Biochemist: How does a small helical protein grip a surface that mixes acidic side chains with aromatic rings? That is the problem posed by this MafI family immunity protein from Enterobacteriaceae.

Target: MREGIKTFGARFAGRVNAEKLRFAIEYVDFGESGLAFETICDYIVEEDAPISEEEYRLAVEIFNDYGGKWGGFSIEHMKALIVKEGGSAL

Starting minibinder: MSEAKREWLRAMAEIERIAEEVVGSGVRTDEEGARYLRRHYPEVSRGEVGPNPPEFLSKLKSVIHRLLVLLARAQ

Here is the predicted structure of the unmutated complex.
Amino acid sequence: MREGIKTFGARFAGRVNAEKLRFAIEYVDFGESGLAFETICDYIVEEDAPISEEEYRLAVEIFNDYGGKWGGFSIEHMKALIVKEGGSAL
Amino acid sequence: MSEAKREWLRAMAEIERIAEEVVGSGVRTDEEGARYLRRHYPEVSRGEVGPNPPEFLSKLKSVIHRLLVLLARAQ
């Protein structure tokens, strides 16, 4: 799961500030993978990063793997960021 | 900006303000943080604040924890 959260976060390079992403992902190395995931989700919402349906489903899967404990506050807001392939990011 | 995003930003700003106050008071453990919230923010601690109060409290606790992890790392 630790690698899954790092892989998830890395997908957003170029859509979310890279320094912020490195900071969030670093929490995995402190044994704080749930906090890392939550922080990545916070930054996605904060920066209005466009995401795919697949990325949203992956976020929900990760959230459920933690027993609905981490990322729940921001995941609800991520749904509005889903864009269809070929759609406008605006 | 959407209404939902404005609510998110407002909630996050309030959460960050409270979390900074908690840690700034000298709290260094999650239990000390919970005790601080029970004493100084009883409505928040009882889950009575925000449009989705259980998520607001849970997020506040996680942001406090985040600050404590950062402090521990800086040591």

Structural biologist: The binder presents its first and fourth helices to that surface. All structures and outcomes here are computed predictions, untested by experiment.

Biochemist: What does K59R do?

Structural biologist: Binder Lys59, on helix 4, forms salt bridges with target Glu38 and Asp42 and lies against Phe73. The variant is inferior by the score, so the starting design remains the incumbent. No reliable pose emerges, leaving the cause unclear, though charge alone seems insufficient.

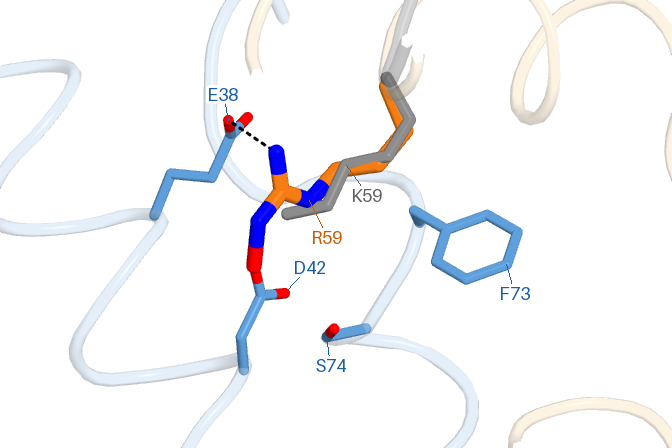
K59R near target Glu38, Asp42 and Phe73, with the old side chain gray, the new one orange and target residues blue. In every panel, a dashed line is a polar contact in that particular model; the text goes by what most predictions agree on, which may be fewer bonds.

Biochemist: And M12K, on helix 1?

Structural biologist: Binder Met12 rests on target Phe73. By the score this variant is far superior, and it becomes the incumbent. Lysine keeps that contact, and binder Ile15 joins it. No salt bridge appears, but a positive charge plausibly suits the acidic surroundings.

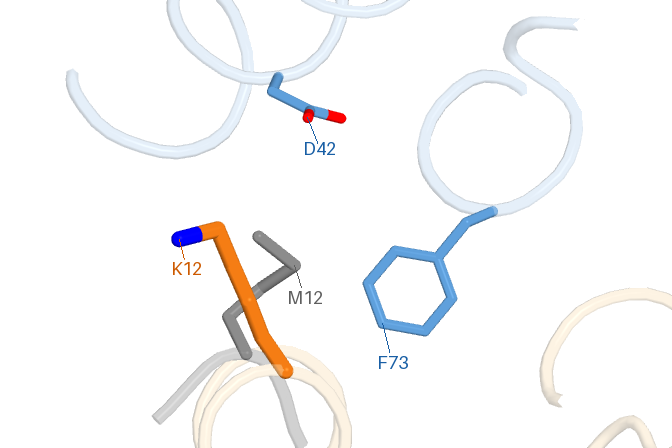
M12K with target Asp42 and Phe73.

Biochemist: What about H65R?

Structural biologist: Binder His65 hydrogen-bonds to target Glu32 and packs against it and Leu35. The score rates the variant far inferior. Arginine makes a salt bridge with Glu32 and still touches Leu35, so the contacts hardly explain the drop. Perhaps the compact ring fits better.

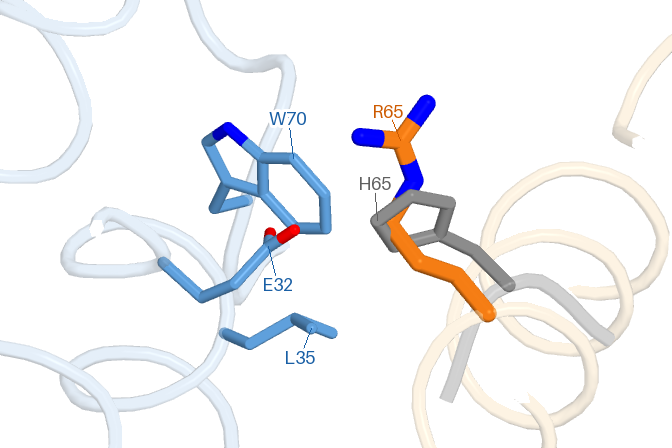
H65R with target Glu32, Leu35 and Trp70.

Biochemist: How does K12L/S58L fare?

Structural biologist: Binder Lys12 lies on target Phe73, while binder Ser58 grazes target Lys69. The pair is far inferior by the score and yields no trustworthy pose. Losing the charge may matter, but either mutation could be responsible.

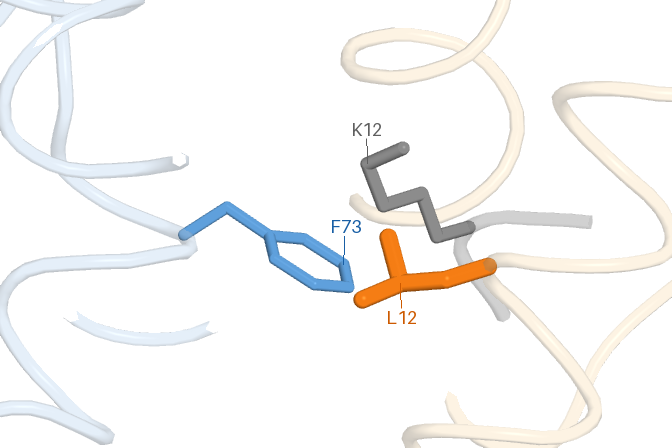
K12L with target Phe73.

Biochemist: Does W8F change anything?

Structural biologist: On helix 1, binder Trp8 covers target Val45, Glu46, Phe73 and His77 and hydrogen-bonds to Ser74. Phenylalanine is inferior by the score. It loses that bond and the Glu46 contact, although binder Lys12 now pairs with Glu46. The broader indole probably fills the site better.

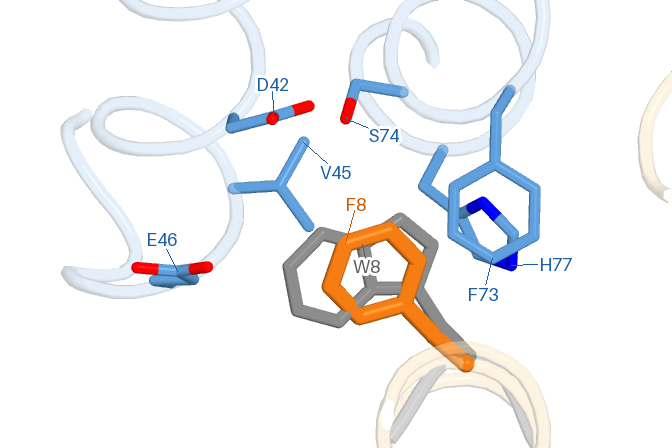
W8F with target Val45, Glu46, Phe73, Ser74 and His77.

Biochemist: What happens with L70D?

Structural biologist: Binder Leu70, on helix 4, only brushes target Phe23 and Tyr27. This variant is superior by the score and takes over as incumbent. Aspartate packs against Phe23 and hydrogen-bonds to Tyr27, while binder Val69 reaches target Leu35 and binder Arg73 engages target Phe23 and Glu26. A short polar group apparently helps seat this end of the helix.

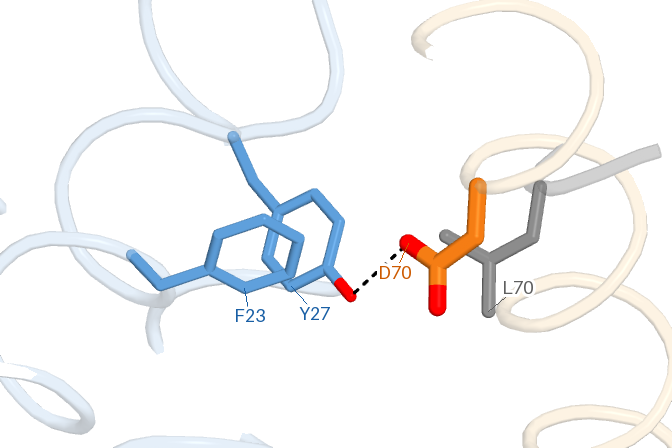
L70D with target Phe23 and Tyr27.

Biochemist: And D70N at the same position?

Structural biologist: Binder Asp70 has those contacts with target Phe23 and Tyr27. The variant is about level by the score, so aspartate stays. Asparagine preserves both, suggesting that shape and hydrogen bonding matter more than charge.

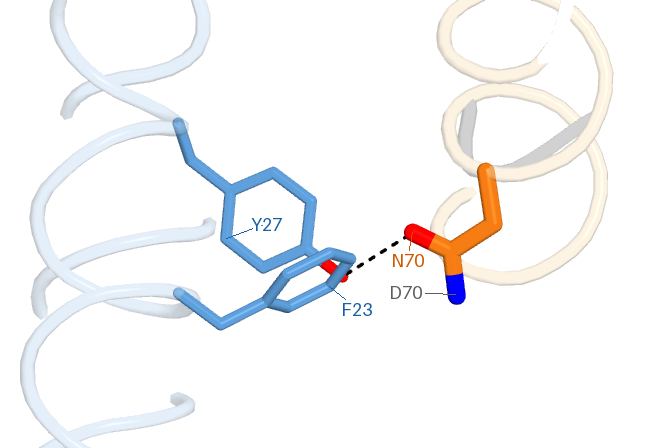
D70N with target Phe23 and Tyr27.

Biochemist: What of K5F/R66Q?

Structural biologist: Binder Lys5 bonds to the backbone of target Val45 and Glu46 and pairs with Asp48; binder Arg66 lies across target Tyr27 and Leu35. Together the mutations are far inferior by the score, with no dependable pose. Removing positive charges opposite an acidic surface is a likely cause, but their shares cannot be separated.

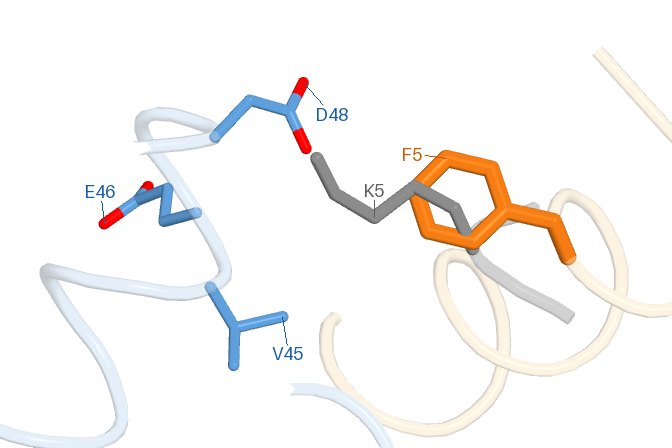
K5F with target Val45, Glu46 and Asp48, the variant overlaid on the earlier design's pose.

Biochemist: How about W8Y/K59R?

Structural biologist: Binder Trp8 spans target Asp42, Val45, Glu46, Phe73 and His77, bonding to Ser74 and the Phe73 backbone; binder Lys59 bridges target Glu38 and Asp42. By the score, the combination is far inferior. Arginine retains both bridges and tyrosine bonds to Ser74, but the smaller ring loses Asp42, Glu46 and the backbone bond. Since K59R alone is also unfavorable, both may contribute.

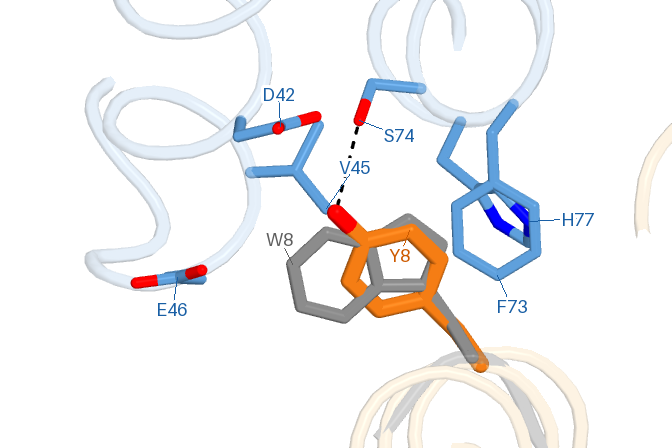
W8Y with target Asp42, Val45, Glu46, Phe73, Ser74 and His77.

Biochemist: What does E55G do?

Structural biologist: Binder Glu55 skims target Gly72 and Phe73. The variant comes out inferior by the score. Glycine still grazes Phe73, so contacts explain little; its flexibility may loosen helix 4.

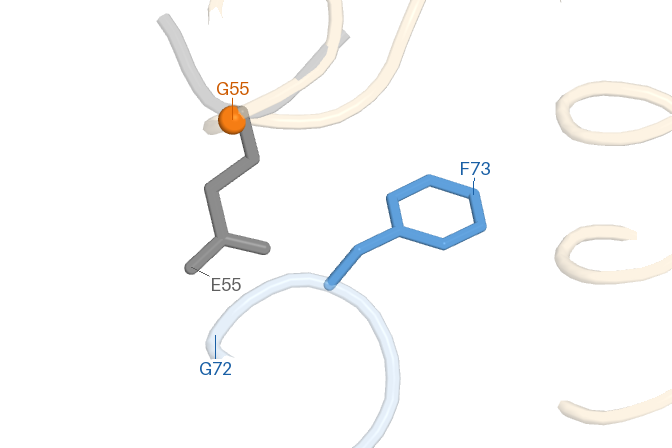
E55G with target Gly72 and Phe73.

Biochemist: And V69N?

Structural biologist: Binder Val69 nestles against target Tyr27, Glu32 and Leu35. Asparagine proves far inferior by the score. It keeps Tyr27 and Glu32 but loses Leu35, and a polar amide is probably costly to bury on this largely nonpolar patch.

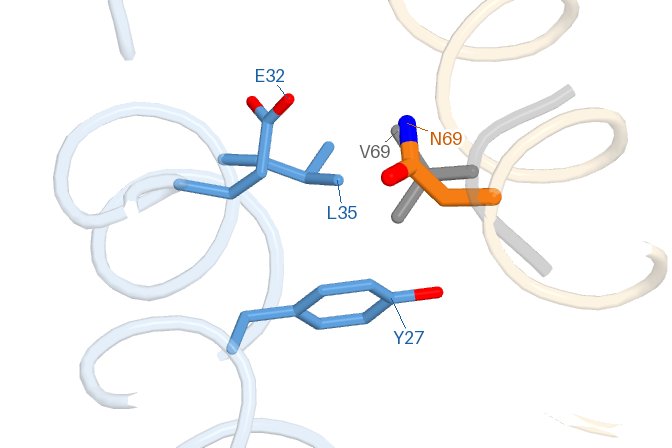
V69N with target Tyr27, Glu32 and Leu35.

Biochemist: Where does A4Y/R73L land?

Structural biologist: Binder Ala4 hardly reaches target His77, whereas binder Arg73 packs against target Phe23, Tyr27 and Phe30 and pairs with Glu26. The score marks this variant inferior. Tyrosine settles on His77, but leucine keeps only Phe30, and binder Asp70 leaves target Phe23. Those losses may outweigh the gain, though neither mutation is isolated.

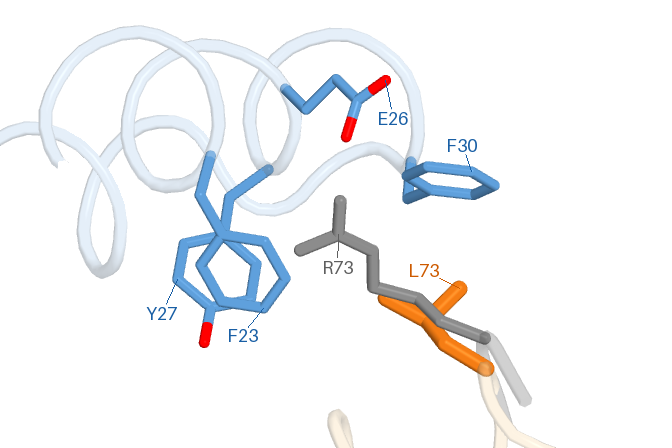
R73L with target Phe23, Glu26, Tyr27 and Phe30.

Biochemist: What about P54E/V63E?

Structural biologist: Neither Pro54 nor Val63, on the binder's helix 4, touches the target consistently. The pair is superior by the score and becomes the incumbent. The glutamates make no steady contact either, so the interface offers no explanation. The binder's own fold might benefit from either or both.

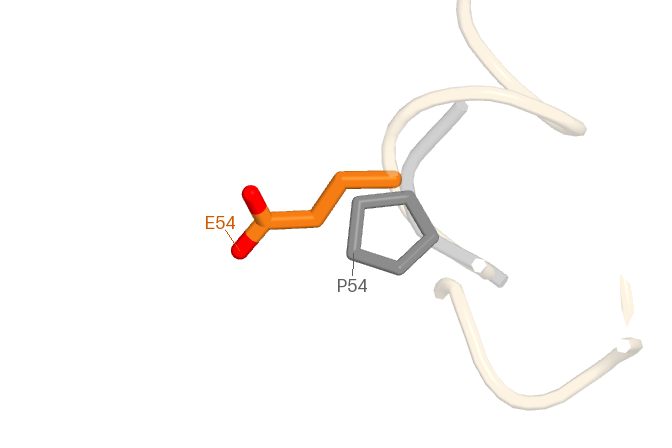
P54E, with no target residue near enough to draw.

Biochemist: How does A11R fare?

Structural biologist: Binder Ala11 sits against target Phe73. The score is essentially unchanged, and the incumbent stands. Arginine makes the same contact, its extra length apparently adding nothing.

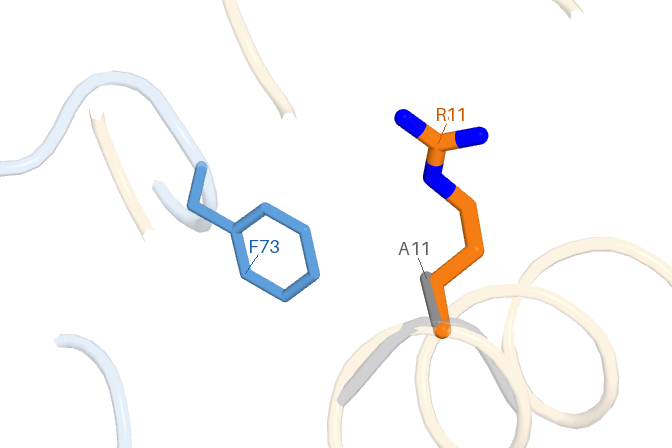
A11R with target Phe73.

Biochemist: And E55L/K59R?

Structural biologist: Binder Glu55 brushes target Gly72 and Phe73; binder Lys59 pairs with target Glu38 and Asp42. This variant is inferior by the score. Leucine packs against target Gly72 and Glu76, and arginine keeps the bridges, but binder Asp70 and Arg73 lose target Phe23. The helix may shift slightly, through either mutation.

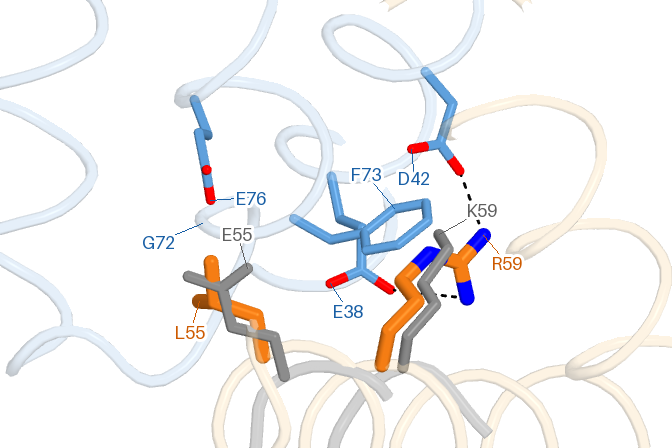
E55L/K59R with target Glu38, Asp42, Gly72, Phe73 and Glu76.

Biochemist: What happens with K5Y?

Structural biologist: Binder Lys5 ties helix 1 to target Asp48 and the backbone of Val45 and Glu46. By the score, tyrosine is inferior. It touches Val45 and bonds to the Glu46 backbone, but loses the other backbone bond and the salt bridge, which probably need lysine's charged tip.

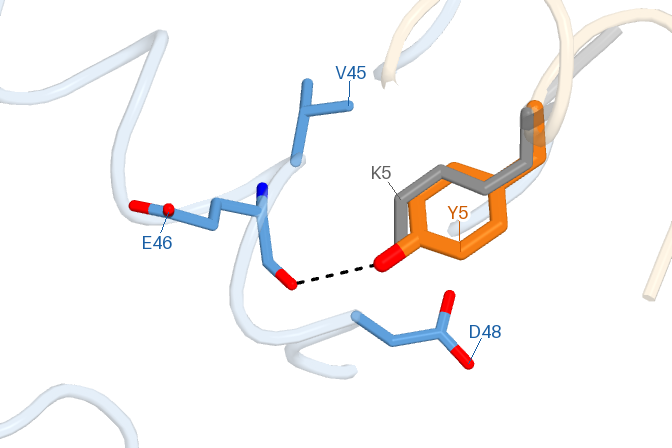
K5Y with target Val45, Glu46 and Asp48.

Biochemist: What does S62A/D70Y do?

Structural biologist: Binder Ser62 hydrogen-bonds to target Glu38 and touches Trp70; binder Asp70 engages target Phe23 and Tyr27. The result is far inferior by the score. Alanine keeps only target Trp70, tyrosine finds no stable partner, and binder Val69 and Arg73 shed contacts. Each mutation removes a hydrogen bond, so either could account for it.

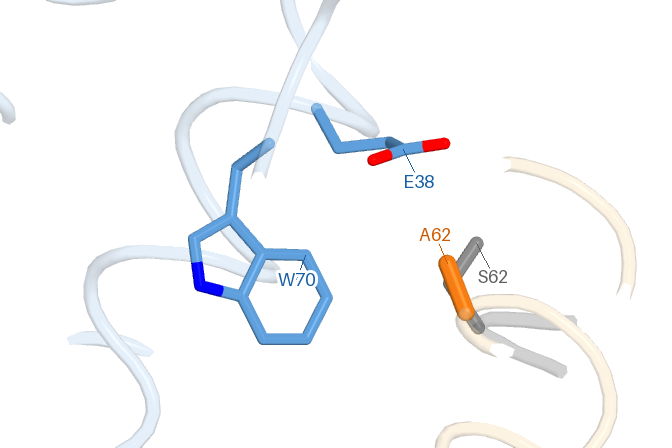
S62A with target Glu38 and Trp70.

Biochemist: How about K12R?

Structural biologist: Binder Lys12 rests on target Phe73. The score finds the two about equal, so lysine stays. Arginine keeps Phe73 and adds a salt bridge to target Glu46, suggesting that either long cation serves.

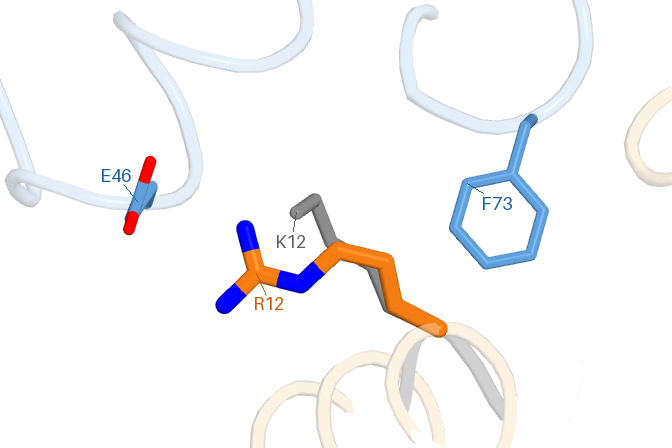
K12R with target Glu46 and Phe73.

Biochemist: And A11N?

Structural biologist: Binder Ala11 touches target Phe73. This variant roughly ties the incumbent by the score and is not kept. Asparagine maintains the contact, so the position seems tolerant.

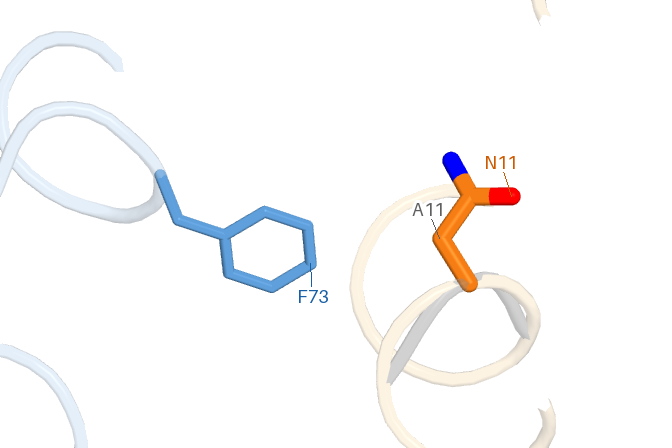
A11N with target Phe73.

Biochemist: Which design is best overall?

Structural biologist: The one carrying M12K/P54E/V63E/L70D. It is far superior to the start by the score, with a confidently predicted interface.

Its sequence: MSEAKREWLRAKAEIERIAEEVVGSGVRTDEEGARYLRRHYPEVSRGEVGPNPEEFLSKLKSEIHRLLVDLARAQ

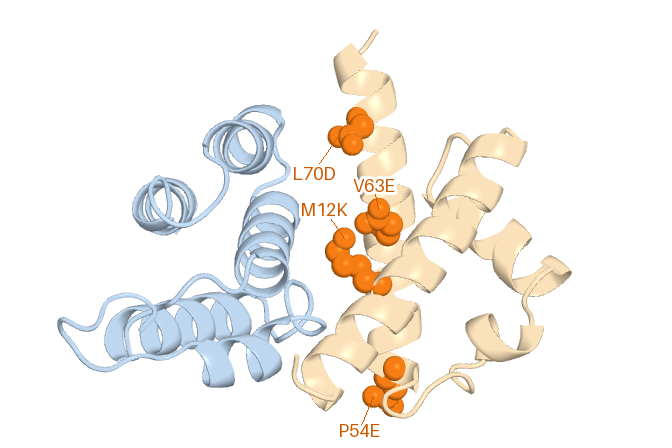
The final complex, with the target pale blue, the binder pale orange and side chains that differ from the start as orange spheres.

Biochemist: So what does this target want from a binder?

Structural biologist: The predictions favor positive charges facing its acids and close packing around its rings. On binder helix 1, that means Lys5 for target Asp48 and the nearby backbone, Trp8 across target Val45, Phe73 and His77, and lysine or arginine at position 12. Position 11 is permissive.

On helix 4, they favor binder Lys59 for target Glu38 and Asp42, His65 for target Glu32, nonpolar Val69 against target Leu35, and aspartate or asparagine at position 70 for target Tyr27. Binder Ser62, Arg66 and Arg73 also carry the interface, though each is changed only in a pair, as are the favored glutamates at positions 54 and 63.

In the binder, the predictions argue against smaller rings at position 8, aromatics at 5, glycine at 55, a polar amide at 69 and arginine at 59 or 65. Even on this acidic surface, a modelled salt bridge does not guarantee a better design.